Antibody Fv variants against a CS domain-containing protein

The starting design is an antibody Fv modelled against the strands and loops of a CS domain-containing protein from Pseudomonadota. Every structure here, and the direction of every binding change, comes from computation without confirmation by measurement.

Target: MSWAQSTGHIGHGGGSDGASCIKAKISRFKPEHLATVAPGSEFSFAASGSNGPGHIHVSIKQQPIDVTFEDKETFYLVKGKLPDGIKNTVVRISVMLKSKVSKCDAEDGWLLKVSE

Starting design: VH: QVQLVQSGAEVKKPGSSVKVSCKASGYTSYDEAISWVRQAPGQGLEWIGGIDVYRGKANYNAKFQGRVTITVDKSTTTAYMELSSLRSEDTAVYFCAREIYNEDGYQDVVWGQGTTVTVSS VL: DIQMTQSPSSLSASVGDRVTITCKASQSINNFLAWYQQKPGKAPKFLIYAASNRASGVPDRFSGSGSGTDFTLTISSLQPEDFATYFCQQTYSHTYTFGQGTKLEIK

Backbone model:
């Protein structure tokens, strides 16, 4: 998926010029990108520009991950946990953020090194 | 898919600085880091430092802390390594290398062609 | 910093031989260990990641093993194009480090 684009998400560029919309974003990743963590470690991020919790989808190795949401008025604080079976590898926490206008949807994420 | 092209060879005098560029071509992603590695004549590989391209955070080998600055220009997909206060022992080939990951845990590392920096009086 | 020590520093072998190169870390690095091949005058080539996974396009005769502190690169049937220097690298910490290299010469 991500290998085909230079620095943007699939559907960027022309797709964001259409109807008025605000592109969804993630930020405030914890642990930070490429940090080394223990198996089962918690993670969190801030999601803005989304339509709410039902429109924020998190996956690891293409498996949906249950997450919790806290409304911070201008963003959602999203928290989850690495599946217990993931260790001795690098994994991506993948986030799909749905918008009211599908061309403003975003796919984002970051990497963690999971120890033994 | 991704290729790294580095700037040309440099001949420098002691006490000066050198700035080497590393331009990525082809596909890029949020999941990349650029490392700088050098190799003096007849010697092994020495990691200088690296930068998280998307987030802009650099980390350095303590040996070079204070003399090296690694930056990235996202608009041109170009990383830079500047080494100051050059000495003759800084004569080496300088490589950039890009770590690439996918969701299945596959990893790849792509290397630039190298830039020869010669420091002599 | 985590020190990486390779053995041997050099070796000679014949085409068809099985060759083993070792790499020892000064502390546990789990499996965050890579192997590279470098031919004279060229950039290094990525061979192995996470101690045991072959990078794309790397022949089946290359294999890696180990975890913790002790790691091995094996070439099961040496080919003429395998003449090179081999480096291990840890990527466990913020400061990556390389082993000093192993020069493989073909008899």
């Amino acid at each position: 998926m991500s290998w085909a684009q230079s620095t943007g998400h699939i559907g960027h560029g022309g797709g964001s010029d259409g109807a008025s919309c605000i592109k969804a974003k993630i930020s405030r990743f914890k642990p930070e990108h490429l940090a080394t963590v223990a198996p089962g470690s918690e993670f969190s991020f801030a999601a803005s520009g989304s339509n709410g919790p039902g429109h924020i989808h998190v996956s690891i190795k293409q498996q949906p991950i249950d997450v919790t949401f806290e409304d911070k008025e201008t963003f959602y604080l999203v928290k989850g946990k690495l599946p217990d079976g993931i260790k001795n590898t690098v994994v991506r926490i993948s986030v799909m953020l749905k918008s009211k206008v599908s061309k403003c949807d975003a796919e984002d994420g970051w990497l963690l090194k999971v120890s033994e | 898919q991704v290729q790294l092209v580095q700037s040309g060879a440099e001949v420098k005098k002691p006490g000066s600085s050198v700035k080497v560029s590393c331009k990525a071509s082809g596909y890029t992603s949020y999941d990349e880091a650029i490392s700088w590695v050098r190799q003096a004549p007849g010697q092994g590989l020495e990691w200088i430092g690296g930068i998280d391209v998307y987030r802009g955070k650099a980390n350095y080998n303590a040996k070079f802390q204070g003399r090296v600055t690694i930056t990235v220009d996202k608009s041109t997909t170009t990383a830079y390594m500047e080494l100051s206060s050059l000495r003759s022992e800084d004569t080496a080939v300088y490589f950039c290398a890009r770590e690439i990951y996918n969701e299945d845990g596959y990893q790849d590392v792509v290397w630039g062609q190298g830039t020869t920096v010669t420091v002599s009086s | 910093d985590i020190q990486m020590t390779q053995s041997p520093s050099s070796l000679s072998a014949s085409v068809g031989d099985r060759v083993t190169i070792t790499c020892k870390a000064s502390q546990s690095i789990n499996n965050f260990l890579a192997w590279y091949q470098q031919k004279p005058g060229k950039a290094p080539k990525f061979l192995i990641y996470a101690a045991s996974n072959r990078a794309s396009g790397v022949p089946d005769r290359f294999s890696g093993s180990g975890s913790g502190t002790d790691f091995t690169l094996t070439i099961s049937s040496l080919q003429p194009e395998d003449f090179a220097t081999y480096f291990c690298q840890q990527t466990y910490s913020h400061t990556y480090t390389f082993g000093q290299g192993t020069k493989l010469e073909i008899k």

Numbering runs sequentially along each chain. Heavy-chain D31 and E103 form salt bridges with target R92, and heavy-chain K57 pairs with target E32. Heavy-chain D52 and R55 meet target H33, while heavy-chain Y101 covers target V90 and L111. Light-chain N30, N31 and F32 face target N88 and K113 through E116, and light-chain T91 and Y92 make backbone hydrogen bonds to target K113 and T36, respectively. Each variant is built on and compared with the template, meaning the best design so far.

1. With heavy-chain Y101N and light-chain F32H, interaction with the target is predicted to be disfavoured. The tyrosine rests on target V90 and L111, and the phenylalanine on target K113 and V114. Smaller, more polar replacements probably cover these surfaces poorly, but the variant cannot be placed reliably, and neither mutation can be blamed alone.

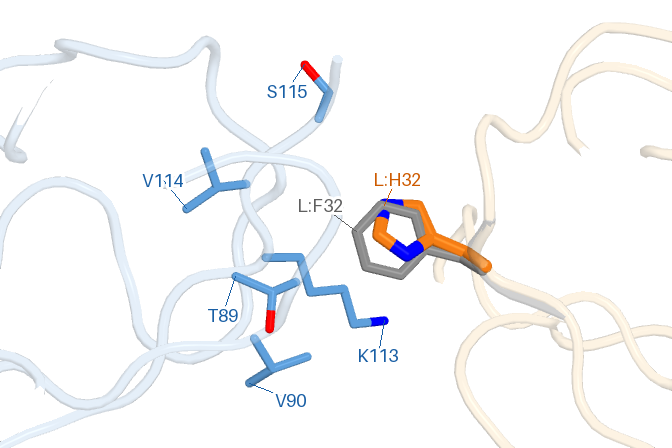
Light-chain F32H is overlaid on the template's pose near target V90, K113 and V114, with the old side chain gray, the new one orange and target residues blue. The close-ups each come from a single predicted structure, whose polar contacts are dashed; the text follows the consensus of the predictions, so the two can differ.

2. Light-chain N31R is predicted to make the Fv bind more loosely. The asparagine lies against target N88 and hydrogen-bonds to its backbone. Arginine may be too long for that close pairing, though there is no dependable model of the complex to check.

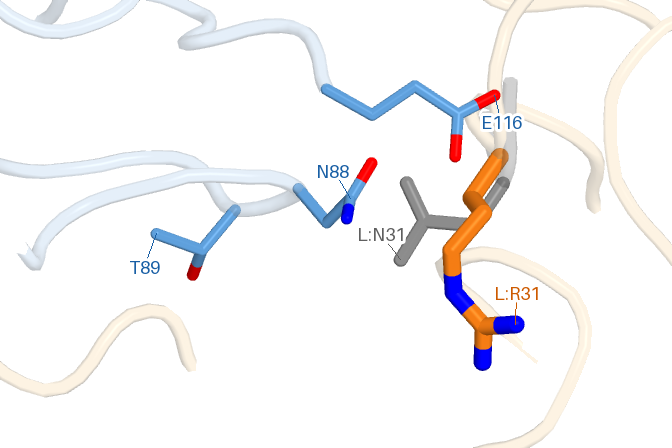
Light-chain N31R is shown with target N88, T89 and E116.

3. Light-chain N30S renders the binder far stickier in the prediction. Like asparagine, serine contacts target S115 and E116, but it adds a hydrogen bond to the E116 backbone. Its short side chain seems to put a hydroxyl at a suitable distance from the target's tail. This variant becomes the template.

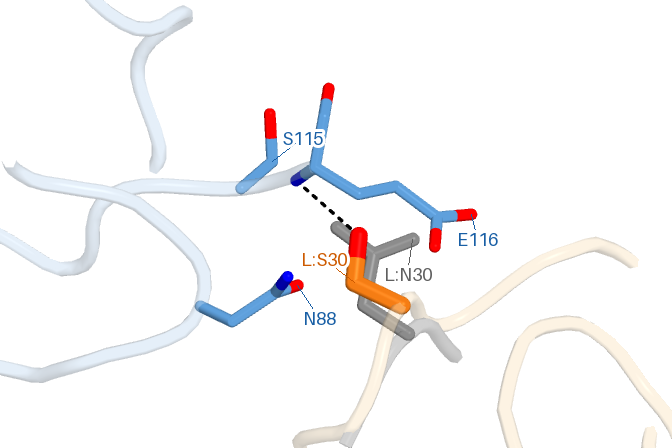
Light-chain N30S appears beside target N88, S115 and E116.

4. Under heavy-chain Y54K and A58T, predicted binding is favoured. In CDR-H2, a tyrosine that only grazes target D108 gives way to a lysine that forms a salt bridge with it, despite the positive target R92 nearby. Position 58 makes no lasting contact either way, and heavy-chain D31 gains contact with target H33. The charge pair is a plausible cause, although this comparison cannot separate the mutations. Both are carried forward.

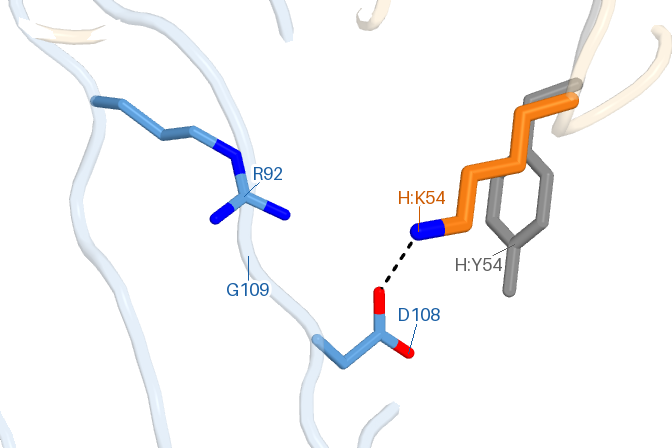
Heavy-chain Y54K is drawn with target R92, D108 and G109.

5. With heavy-chain Y101F and G105E, both in CDR-H3, the Fv is expected to bind about like the template. The template's tyrosine touches target L34, V90 and L111, and phenylalanine keeps the two leucines. Position 105 only skims the target before and after. The ring may matter more than its hydroxyl, unless the mutations offset each other. Neither is kept.

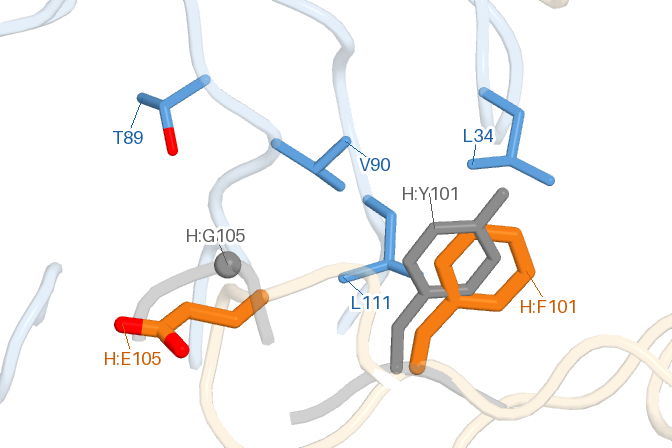
Heavy-chain Y101F and G105E are shown with target L34, T89, V90 and L111.

6. Heavy-chain Y101V makes the modelled binder less sticky. Valine still meets target V90 and L111 but misses L34, and heavy-chain D52 loses contact with target H33. Hydrophobic character alone appears insufficient, as spanning this patch probably takes the reach of an aromatic ring.

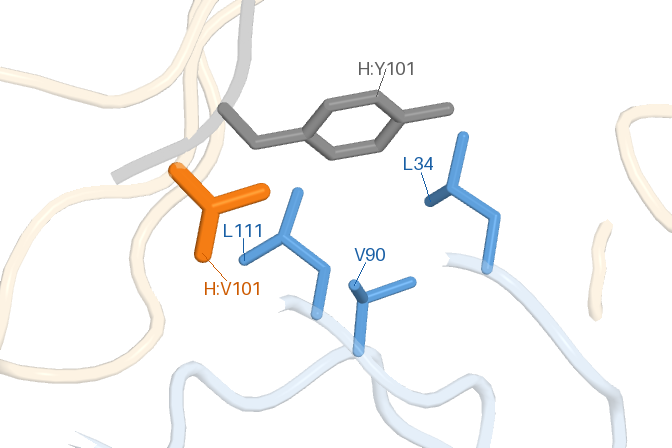
Heavy-chain Y101V appears with target L34, V90 and L111.

7. Under heavy-chain D104E, the computed interaction is essentially unaffected. Aspartate just brushes target K61, and glutamate does the same at target Q62. Contacts shift around heavy-chain D31 and K54 with no evident net effect. Keeping the charge at such a peripheral position plausibly costs little, and the template stays.

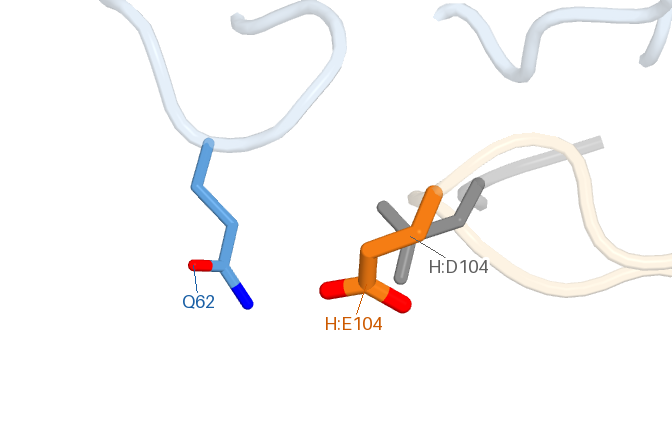
Heavy-chain D104E is shown near target Q62.

8. Light-chain Y92T and H94W, in CDR-L3, give looser predicted binding. Threonine preserves the backbone hydrogen bond and contact with target T36. Tryptophan stays against target L34 but lacks histidine's hydrogen bond to target E32. That loss could contribute, but other contacts form and break too, so the cause is unresolved.

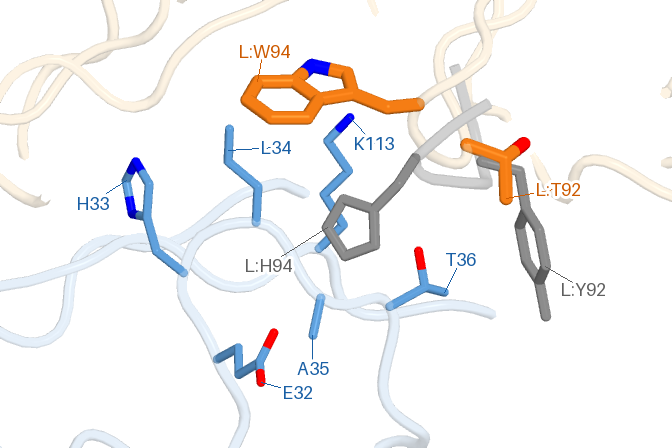
Light-chain Y92T and H94W are drawn with target E32 through T36 and K113.

9. Heavy-chain D52I is expected to leave the binder less sticky. Both side chains touch target H33, yet that histidine loses its contact with heavy-chain D31 and its hydrogen bond with heavy-chain R55. Aspartate may help organize this polar neighbourhood in a way a branched hydrocarbon cannot.

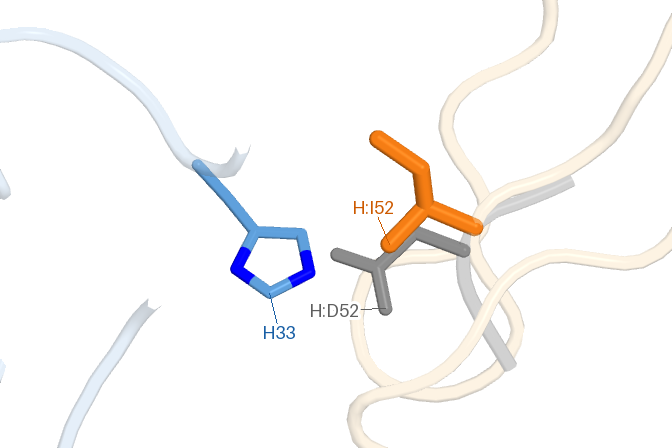
Heavy-chain D52I appears beside target H33.

10. With light-chain Y92T alone, interaction is predicted to be disfavoured. The backbone hydrogen bond to target T36 survives, but the close fit against that residue is lost. Threonine keeps that fit in variant 8, which also fares worse, so this loss is at most a partial explanation. Tyrosine's larger surface may suit the site better.

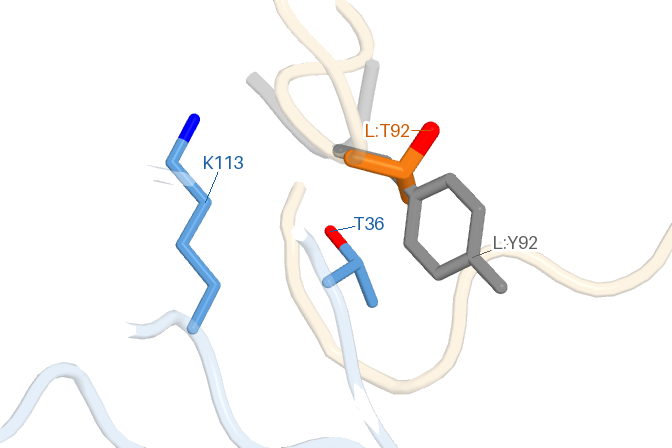
Light-chain Y92T is shown with target T36 and K113.

11. Carrying light-chain Y92D and H94I, the Fv is computed to bind more loosely. Aspartate hydrogen-bonds to target T36 without nestling against it as tyrosine does, and isoleucine keeps neither of histidine's contacts with target E32 and L34. Light-chain S30 also loses its bond to target E116. Weaker seating of CDR-L3 is a reasonable inference, with either mutation potentially responsible.

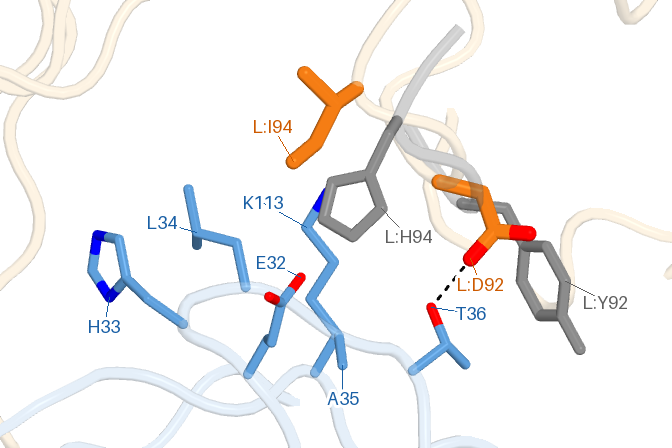
Light-chain Y92D and H94I appear with target E32 through T36 and K113.

12. Heavy-chain R55Q and K57F make the binder far less sticky by prediction. In the template, the arginine lies against target F29 and H33 and hydrogen-bonds to H33 and the G109 backbone, while the lysine pairs with target E32. Removing both positive side chains likely dismantles this network, although the variant's placement is too uncertain to show it and their separate roles are unknown.

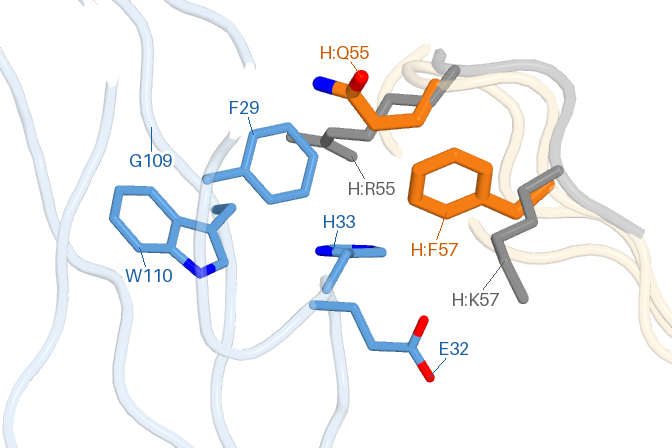
Heavy-chain R55Q and K57F are overlaid on the template's pose near target F29, E32, H33 and G109.

13. Under light-chain S30L and S93W, modelled binding is strongly disfavoured. Leucine touches target S115 but gives up serine's contact and hydrogen bond with target E116. Position 93 scarcely reaches target K113 in either form, and several heavy-chain contacts disappear. This fits a preference for a small hydrogen-bond donor at position 30, though the bulky tryptophan may share the blame.

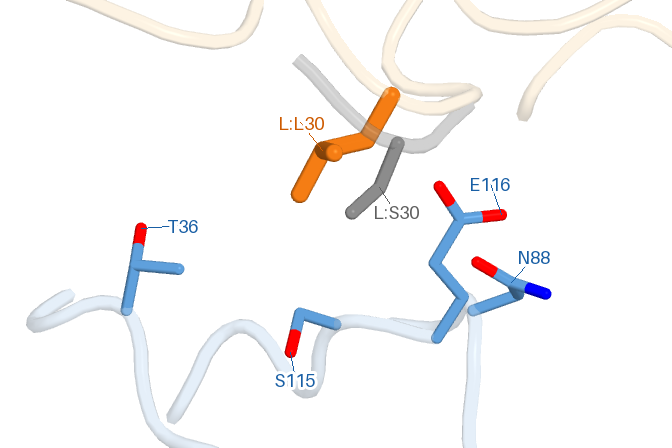
Light-chain S30L is drawn with target T36, N88, S115 and E116.

14. Light-chain H94L is predicted to make the Fv bind more tightly. Leucine retains contact with target L34 and lies against target E32 in place of histidine's hydrogen bond. Light-chain Y96 gains a hydrogen bond to target K113, while some heavy-chain contacts lapse. A well-shaped nonpolar side chain seems to compensate for the missing E32 bond, so that loss alone is unlikely to explain variants 8 and 11. This variant becomes the template.

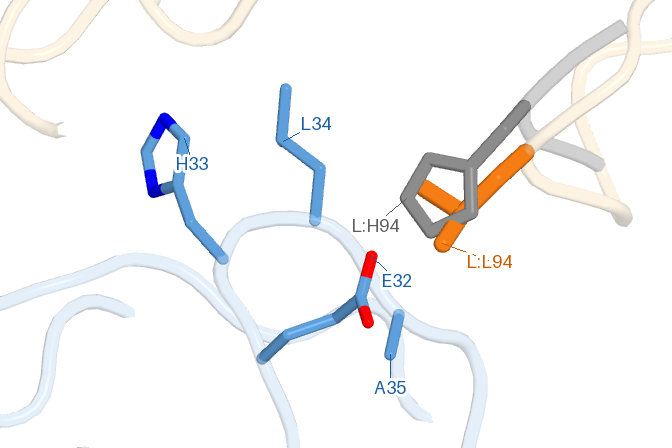
Light-chain H94L is shown with target E32, H33, L34 and A35.

15. Heavy-chain K54Y, which restores the starting residue, is computed to render the binder far less sticky. The salt bridge to target D108 dwindles to a glancing touch, and light-chain Y96 loses its bond to target K113. Because heavy-chain T58 remains, this comparison isolates the lysine and supports it as the source of the gain in variant 4. The template keeps K54.

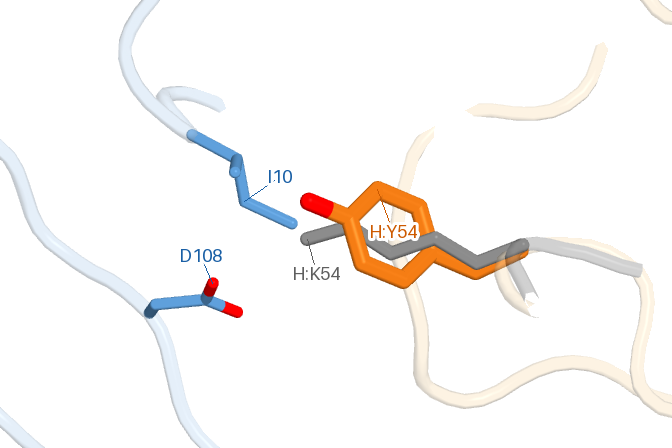
Heavy-chain K54Y appears near target I10 and D108, with the template overlaid on the variant's pose.

The best design overall is variant 14, which carries heavy-chain Y54K and A58T with light-chain N30S and H94L. It is predicted to bind far better than the starting design, and its interface is modelled with confidence.

Final design: VH: QVQLVQSGAEVKKPGSSVKVSCKASGYTSYDEAISWVRQAPGQGLEWIGGIDVKRGKTNYNAKFQGRVTITVDKSTTTAYMELSSLRSEDTAVYFCAREIYNEDGYQDVVWGQGTTVTVSS VL: DIQMTQSPSSLSASVGDRVTITCKASQSISNFLAWYQQKPGKAPKFLIYAASNRASGVPDRFSGSGSGTDFTLTISSLQPEDFATYFCQQTYSLTYTFGQGTKLEIK

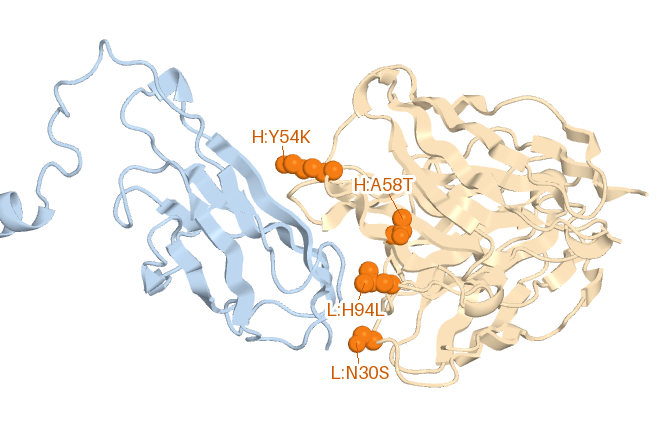
The whole final complex shows the target in pale blue and the binder in pale orange, with side chains that differ from the start as orange spheres.

For this target, the predictions most clearly favour a lysine at heavy-chain 54 to pair with target D108 and a small hydrogen-bonding serine at light-chain 30 to meet the target's E116 backbone. They also favour leucine at light-chain 94 against target E32 and L34, and an aromatic ring at heavy-chain 101 over the hydrophobic patch of target L34, V90 and L111.

Around these positions, they favour keeping polar light-chain N31 at target N88, aromatic light-chain Y92 at target T36 and acidic heavy-chain D52 at target H33. Positive heavy-chain R55 and K57 and aromatic light-chain F32 also look worth preserving, though the evidence comes only from paired mutations. Heavy-chain 104 appears to tolerate a conservative change. The predictions argue against shrinking the contacting aromatics, removing the positive charges of CDR-H2, or putting bulky or greasy side chains at light-chain 30 and 31 or heavy-chain 52.